The binder in this study covered a stretch of helix rich in hydrophobic side chains, a neighbouring acidic loop and part of the tail of its target, a phosphopantetheine-binding protein from Paenibacillus. The binder was a nanobody, numbered here sequentially along its chain. Every structure was computed, and every statement about binding is a prediction from a modelled interface, with nothing measured.

Target sequence: MNRDQCKQQLLEVMRTKLNLHHIERLEEKMHLQEELRIDSVTLIQLLVYIELEMGYEVPDEDIEPSTFKTVEGLIDFIATLERNDLHQVSVQSNTEDKQ

Starting nanobody: QVQLVESGGGLVQAGGSLRLSCAASGSIFSIHTMGWYRQAPGKERELVAAIMIGIGTGYADSVKGRFTISRDNAKNTVYLQMNSLKPEDTAVYYCNFLVRLPDDPSGRRYYYWGKGTPVTVSS

Folding the sequences together gives this model.
């Protein structure tokens, strides 16, 4: 996936899954917290959706905090991830599926 | 089969505290994310706190400084300590785990949801 496609997919997730309607476009120099106003739980939720909606495997090892300061850093991080073509979420519960 | 069981909900006066627990049972290969969501009547379900292994913890701004998420790795359990409760915290609270299963060679991750535990904060 090229950087423009990654940016477009990120924007779609941010707007539609995270309800960040104040974000109209992404530029790589933008800061996630200071400019896009992404709080810490929203960043966690974004990483979950990068895995579940965009099909990447987010590792369970320690990750440098600077990775998540800018859109550029986030795209660079995604570029290191393996792709899982299955693109799916399985829900086992008597509760509603948010997928 | 993985099952999640919440406990610790109930009725509490404003300014009070509650501690929610959510224990996972069944065969789990690894846990990637643990979280607490809430849904008030007539509102959408919202994520209030989460732990992502390798990344850390996060909080919604509405609960930051009042709620604390923690875990006990040995028991596959996540907790939500809720302090300085307000009537707007009234909701059904759900826990959620994102896990890998031991007999799934695809490495696919699965969400499991609890049934929810009601919390009522009276004025």
């Amino acid at each position: 996936m090229n950087r423009d496609q990654c940016k477009q997919q990120l924007l779609e997730v941010m707007r539609t899954k995270l309800n960040l309607h104040h974000i109209e476009r992404l530029e790589e120099k933008m800061h996630l917290q200071e400019e896009l106003r992404i709080d810490s739980v929203t960043l966690i939720q974004l990483l979950v959706y990068i895995e579940l909606e965009m099909g990447y495997e987010v590792p369970d090892e320690d990750i440098e905090p600077s990775t998540f300061k800018t859109v550029e850093g986030l795209i660079d991080f995604i570029a290191t991830l393996e792709r899982n073509d299955l693109h799916q979420v399985s829900v086992q519960s008597n509760t509603e599926d948010k997928q | 089969q993985v099952q999640l069981v919440e406990s610790g909900g109930g009725l509490v006066q404003a300014g009070g505290s509650l501690r929610l627990s959510c224990a996972a049972s069944g065969s789990i290969f690894s846990i990637h994310t643990m979280g607490w969501y809430r849904q008030a009547p007539g509102k959408e379900r919202e994520l209030v706190a989460a732990i992502m292994i390798g990344i850390g913890t996060g909080y919604a701004d509405s609960v930051k400084g009042r709620f604390t998420i923690s875990r006990d790795n040995a028991k596959n359990t996540v907790y939500l300590q809720m302090n300085s409760l307000k009537p707007e915290d009234t909701a059904v609270y759900y826990c959620n785990f994102l896990v890998r299963l031991p007999d799934d060679p695809s490495g696919r991750r699965y969400y499991y949801w609890g049934k929810g535990t009601p919390v009522t904060v009276s004025s």

At the outset, the nanobody's CDR2 lay over the target's Ile44 and Leu47 and reached the loop around Asp60, while CDR3 met the target's Glu51, Leu52 and tail. Each round altered the parent sequence, meaning the best design up to that point.

## Round 1: S106Q

S106Q lengthened a polar CDR3 residue that only grazed the target's Leu86. The variant was about as likely to bind as the parent sequence, by the model, and was not kept. The glutamine found no lasting partner, probably because it sat at the fringe of the interface.

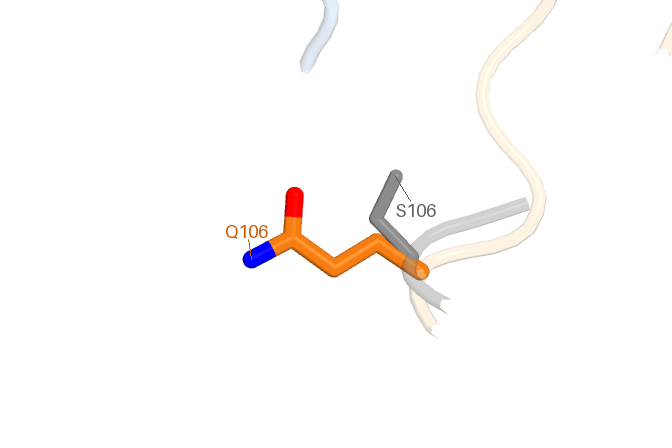
S106Q, with the old binder laid onto the new pose, the old side chain gray, the new one orange and no target residue (blue in these close-ups) near enough to draw. The close-ups each come from a single predicted structure, whose polar contacts are dashed; the text goes by what most predictions agree on, which may be fewer bonds.

## Round 2: G54L

The binder's Gly54, in CDR2, formed a backbone-to-backbone hydrogen bond with the target's Ile63. G54L gave a poorer predicted binder and was dropped. The model could not place it reliably, so any explanation is tentative, but a bulky, greasy side chain may have suited the acidic loop badly.

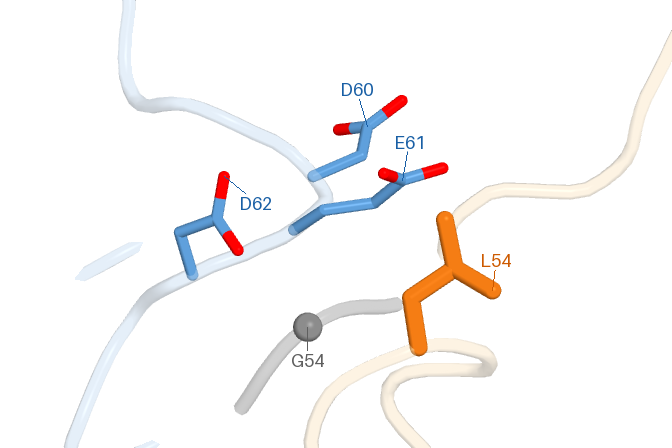
G54L beside the target's Asp60, Glu61 and Asp62.

## Round 3: G58D

G58D put an acid in place of a CDR2 glycine that brushed the target's Ser40, Val41 and Ile44. This variant was expected to be a weaker binder and was discarded. Its position on the target was uncertain. Aspartate may have crowded the helix, or brought negative charge too near the target's Asp39.

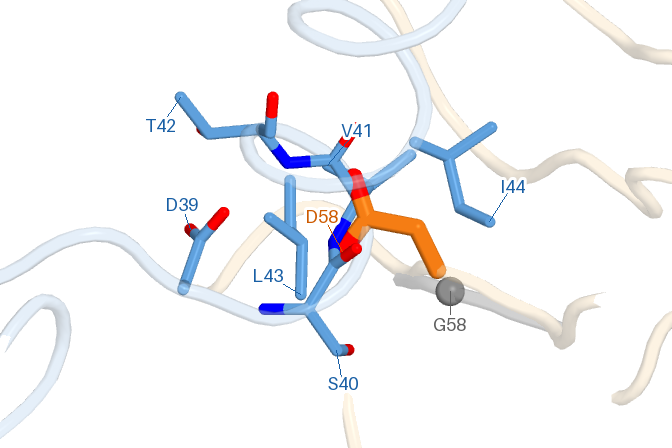
G58D laid onto the earlier design's pose, with target residues Asp39 through Ile44.

## Round 4: G54A

G54A added just a methyl group to the glycine whose backbone bonded to the target's Ile63. Predicted binding was essentially unchanged, and the parent sequence stayed. Alanine rested against that isoleucine in place of the hydrogen bond, perhaps an even trade.

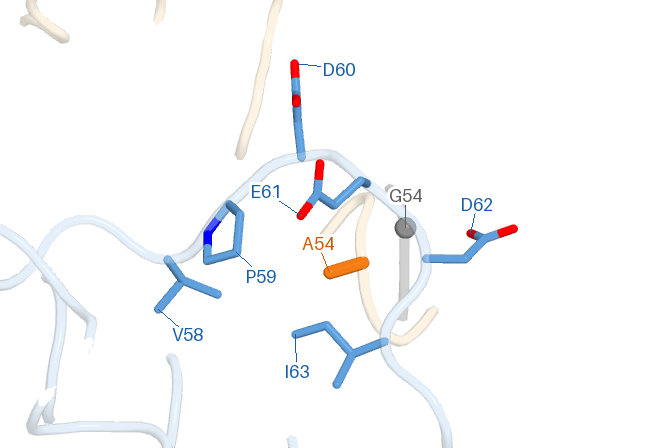
G54A with the target's loop from Val58 to Ile63.

## Round 5: G54K

G54K gave the same glycine, the backbone partner of the target's Ile63, a long, positive side chain. The result was neither a better nor a poorer predicted binder, and was not adopted.

The nanobody shifted, and its Lys54 and Ile55 both leaned on the target's Asp60 and Glu61. Ile55 left the target's Ile44, while the binder's Arg108 reached the target's Ser90. Size alone therefore did not explain the leucine result. A flexible cation plausibly suited the acidic loop better.

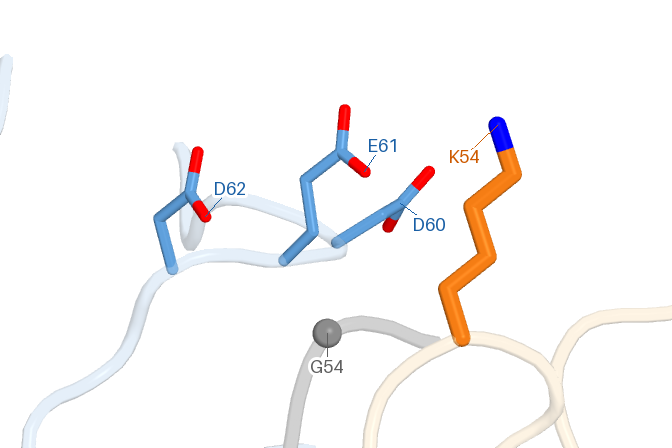
G54K next to the target's Asp60, Glu61 and Asp62.

## Round 6: Y110F

Y110F removed the hydroxyl from a CDR3 tyrosine with no consistent target contact. By the model, the likelihood of binding hardly moved, so the tyrosine stayed. Phenylalanine skimmed the target's Val89 and Val91, and the binder's Ile55 lost touch with the target's Ile44. The hydroxyl seemed to matter little.

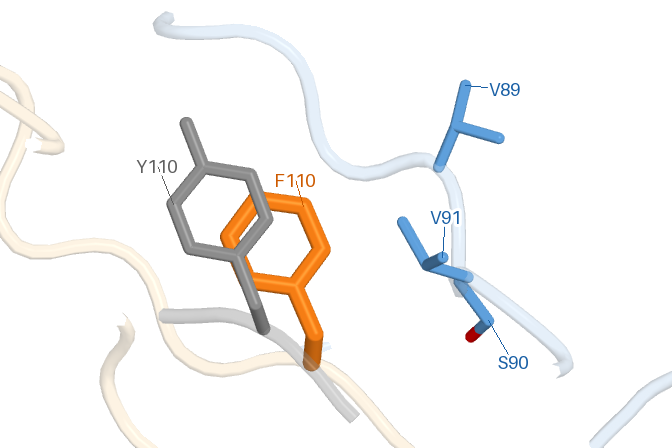
Y110F with the target's Val89, Ser90 and Val91.

## Round 7: S106T

S106T added a methyl branch to the CDR3 serine that lightly met the target's Leu86. The variant was expected to bind about as well as the parent sequence and was set aside. Like glutamine, threonine held no stable contact, again suggesting a peripheral position.

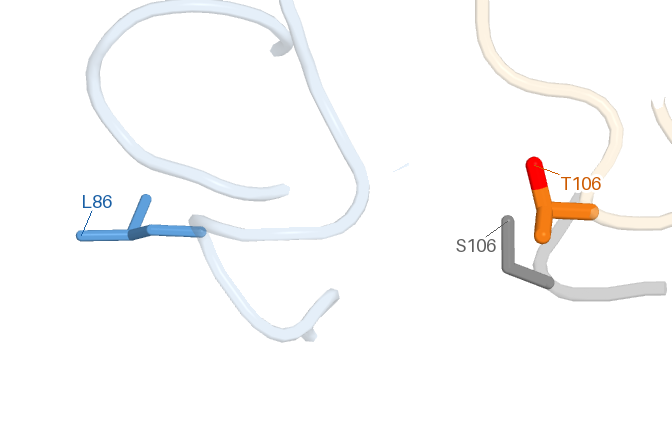
S106T near the target's Leu86.

## Round 8: Y112I

The binder's Tyr112, in CDR3, had no regular partner on the target. Y112I produced a comparable predicted binder and was not carried forward. The nanobody settled a little differently, but isoleucine did not engage the target either, so the ring was probably contributing little.

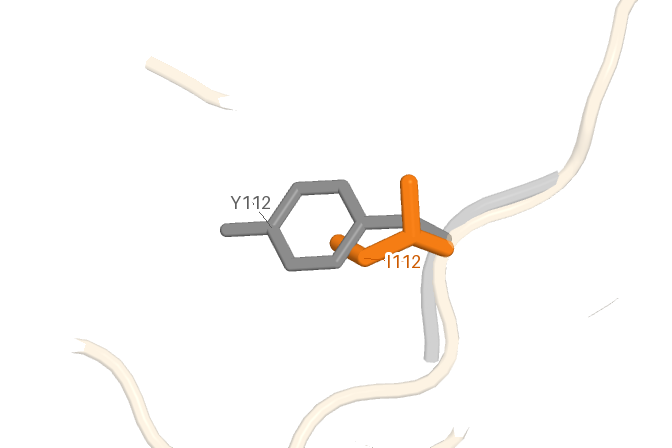
Y112I, with the old binder laid onto the new pose and no target residue close enough to draw.

## Round 9: R100E

R100E reversed the charge of a CDR3 arginine that made no persistent contact in this parent sequence. The model found binding about equally likely, and arginine was retained. Glutamate also stayed clear of the target, which may be why an extra negative charge was tolerated.

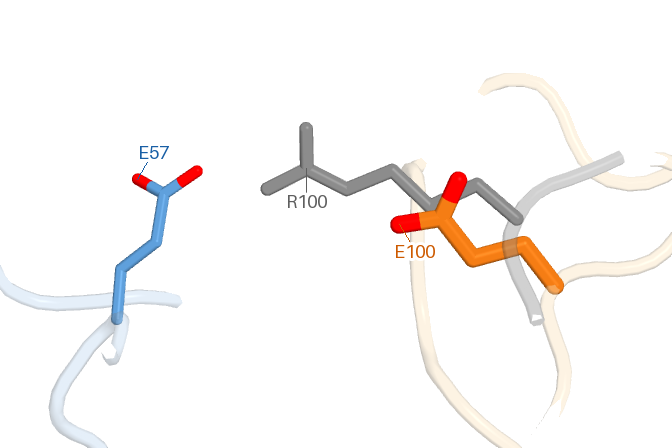
R100E with the target's Glu57.

## Round 10: I55P and G58R

I55P replaced a CDR2 isoleucine nestled among the target's Ile44, Leu47, Ile63 and Phe68, while G58R enlarged the glycine skirting the target's Ser40, Val41 and Ile44. The pair was less likely to bind, by the model, and was rejected. No dependable placement emerged. Proline could have distorted the loop, or arginine could have crowded the helix, and this round could not separate the two.

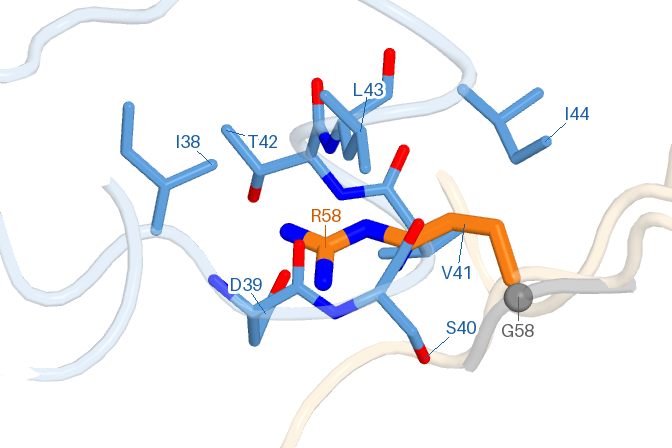
G58R, with the variant laid onto the earlier design's pose, beside target residues Ile38 through Ile44.

## Round 11: I55V

I55V trimmed one carbon from the isoleucine lodged against the target's Ile44, Leu47, Ile63 and Phe68. This was a better predicted binder, and it became the parent sequence.

The nanobody shifted, leaving valine in only light contact with the target's Ile44, Leu47 and Ile63. Looser contact does not itself explain a gain, though the smaller hydrophobic residue may have let the rest of the binder seat more comfortably.

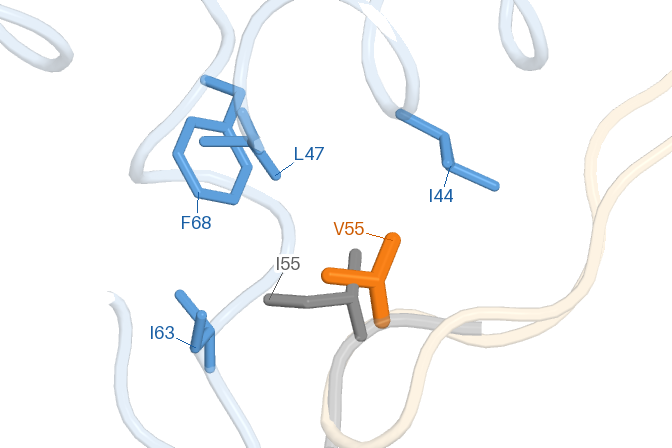
I55V among the target's Ile44, Leu47, Ile63 and Phe68.

## Round 12: M52I and I53P

M52I and I53P changed adjacent CDR2 residues. The methionine lay on the target's Ile44 and Leu47, and the isoleucine against the target's Asp60. The variant was expected to be a much weaker binder and was dropped. The model could not settle on a complex. Both replacements restrict local geometry, so either might have spoiled the loop's fit.

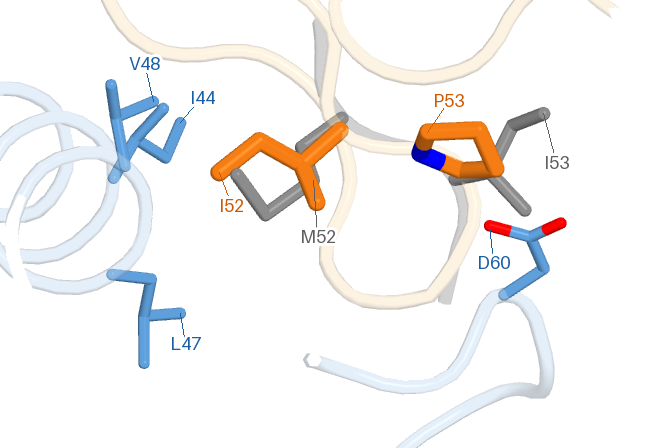
M52I and I53P with the target's Ile44, Leu47, Val48 and Asp60.

## Round 13: I53T

I53T put a smaller, polar residue where the binder's isoleucine leaned on the target's Asp60. Binding became less likely, by the model, so isoleucine stayed.

Threonine still touched that aspartate, but the nanobody moved. Its Met52 gained the target's Val58, and its Tyr111 lost the target's Val48. The larger nonpolar side chain may have helped hold the binder in register, although the contacts give no clear cause.

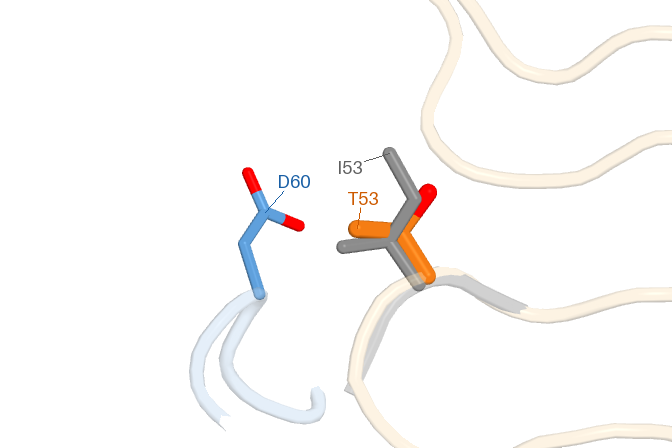
I53T, with the old binder laid onto the new pose, beside the target's Asp60.

## Round 14: M52F and R100V

M52F put a ring in place of the methionine covering the target's Ile44 and Leu47. R100V removed an arginine that, in the current parent sequence, formed a salt bridge with the target's Asp60. Together they made a far poorer predicted binder, which was discarded. With no trustworthy structure, a badly fitting ring and a lost charge pair both remained possible causes.

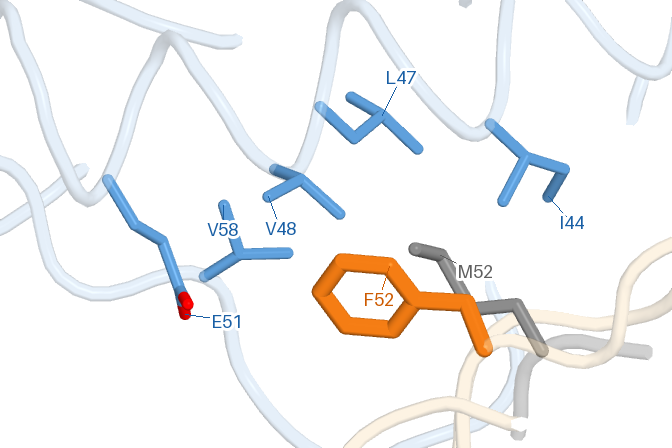
M52F with the target's Ile44, Leu47, Val48, Glu51 and Val58.

## Round 15: T57N and G58P

T57N altered a CDR2 threonine that grazed the target's Ile44, and G58P replaced the adjoining glycine near the target's Ser40, Val41 and Ile44. The model made this variant far less likely to bind, and it was not kept. Its docking was uncertain. Every variant lacking Gly58 had fared badly, hinting at a need for smallness or flexibility there, though only the aspartate had been tested alone.

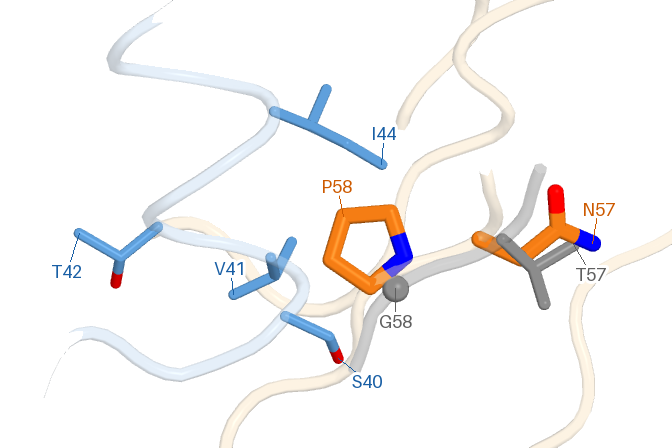
G58P and T57N laid onto the earlier design's pose, with the target's Ser40, Val41, Thr42 and Ile44.

## Round 16: T33V and Y59T

T33V swapped a hydroxyl for a methyl on a CDR1 residue at the edge of the target's Ile44 and Val48. Y59T shrank a CDR2 tyrosine whose backbone hydrogen-bonded to the target's Ser40. The variant was expected to be a much stronger binder, and both changes entered the parent sequence.

Both positions kept their contacts, and the binder's His32 gained the target's Val58. Valine plausibly suited the hydrophobic helix better than threonine had, but this round alone could not assign the credit.

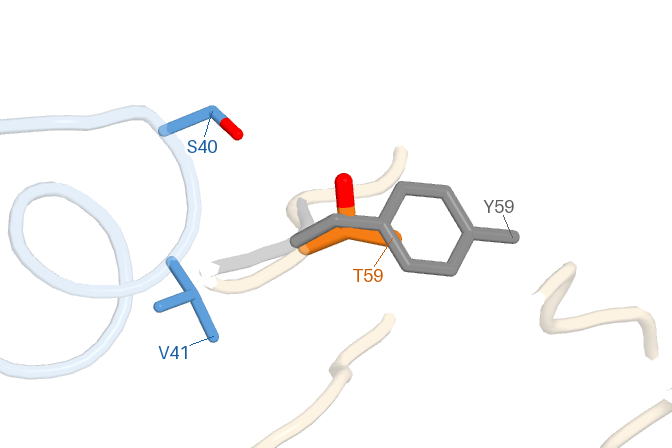
Y59T beside the target's Ser40 and Val41.

## Round 17: H32K

The binder's His32, in CDR1, rested against the target's Val58 and Asp60. H32K was more likely to bind, by the model, and was carried forward.

Lysine formed a salt bridge with the target's Asp60 and hydrogen-bonded to the backbone of its Val58 and Pro59. A long side chain ending in a positive charge probably matched this cluster of oxygens better than histidine did. Elsewhere, the binder's Arg109 gave up its bond to the target's Val58 backbone, Met52 gained contact with that valine, and Tyr111 traded the target's Val48 for Val91.

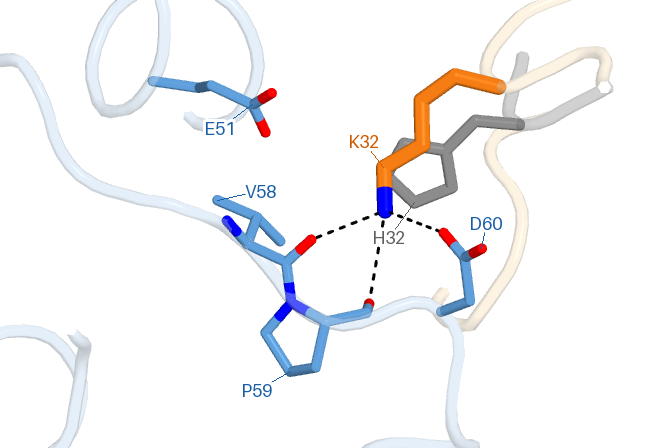
H32K with the target's Glu51, Val58, Pro59 and Asp60.

## Round 18: M52I

M52I, now made alone, replaced the methionine spanning the target's Ile44, Leu47 and Val58. It gave a much poorer predicted binder, and methionine stayed.

Isoleucine kept the helix contacts but missed the target's Val58. The binder's Lys32 lost its bond to that valine and its salt bridge to the target's Asp60, and Ile53 also left that aspartate. New contacts from the binder's Val55, Arg100 and Arg109 evidently did not compensate. Methionine's unbranched reach seemed to tie helix and loop together, which could also account for the earlier isoleucine and phenylalanine variants.

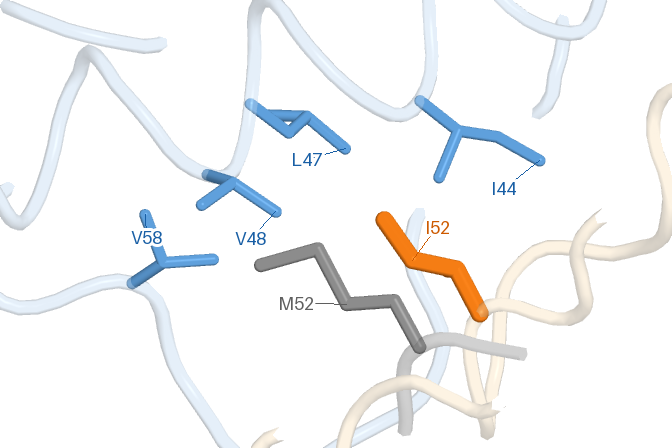
M52I with the target's Ile44, Leu47, Val48 and Val58.

## Round 19: T59Y

T59Y restored the original tyrosine where the binder's threonine made a backbone hydrogen bond to the target's Ser40. Expected binding strength was about the same, and threonine was retained. The bond persisted, as suits an interaction needing no particular side chain. This pointed to T33V as the likelier source of the gain in round 16, although the reversal was tested with Lys32 present.

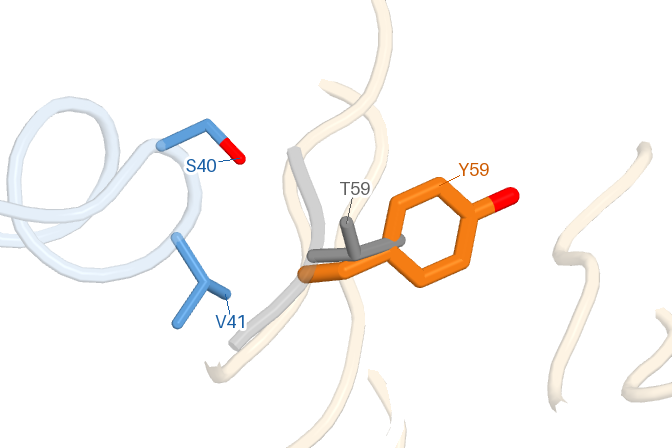
T59Y beside the target's Ser40 and Val41.

## What this target wants

The best design came from round 17 and carried H32K, T33V, I55V and Y59T. It was a far better predicted binder than the starting nanobody, with a confidently modelled interface.

Final nanobody: QVQLVESGGGLVQAGGSLRLSCAASGSIFSIKVMGWYRQAPGKERELVAAIMIGVGTGTADSVKGRFTISRDNAKNTVYLQMNSLKPEDTAVYYCNFLVRLPDDPSGRRYYYWGKGTPVTVSS

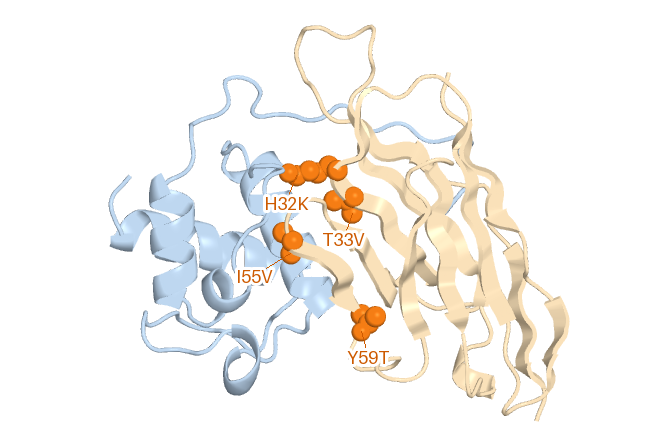
The whole final complex, with the target pale blue, the binder pale orange and the side chains that differ from the start shown as orange spheres.

The predictions favored hydrophobic side chains of the right shape over the target's helix. That meant a flexible methionine at binder position 52, spanning the target's Ile44, Leu47 and Val58, with valine at 55 and probably at 33. The binder's Leu47, Ala50, Leu98 and Tyr111 completed this cover, though they were never varied.

Along the target's acidic edge, the predictions favored lysine at binder position 32 and isoleucine at 53, both meeting the target's Asp60. The binder's Arg100 and Arg109 paired with the target's Glu57 and Glu51, respectively. Backbone hydrogen bonds joined binder positions 54 and 59 to the target's Ile63 and Ser40, and binder positions 111 and 113 to its tail.

The changes tried at binder positions 106, 110 and 112 offered no predicted gain. The predictions argued against isoleucine at 52, threonine at 53, leucine at 54 and aspartate at 58. More tentatively, since these came only in paired changes, they also discouraged a ring at 52, other replacements for Gly58 and prolines in CDR2.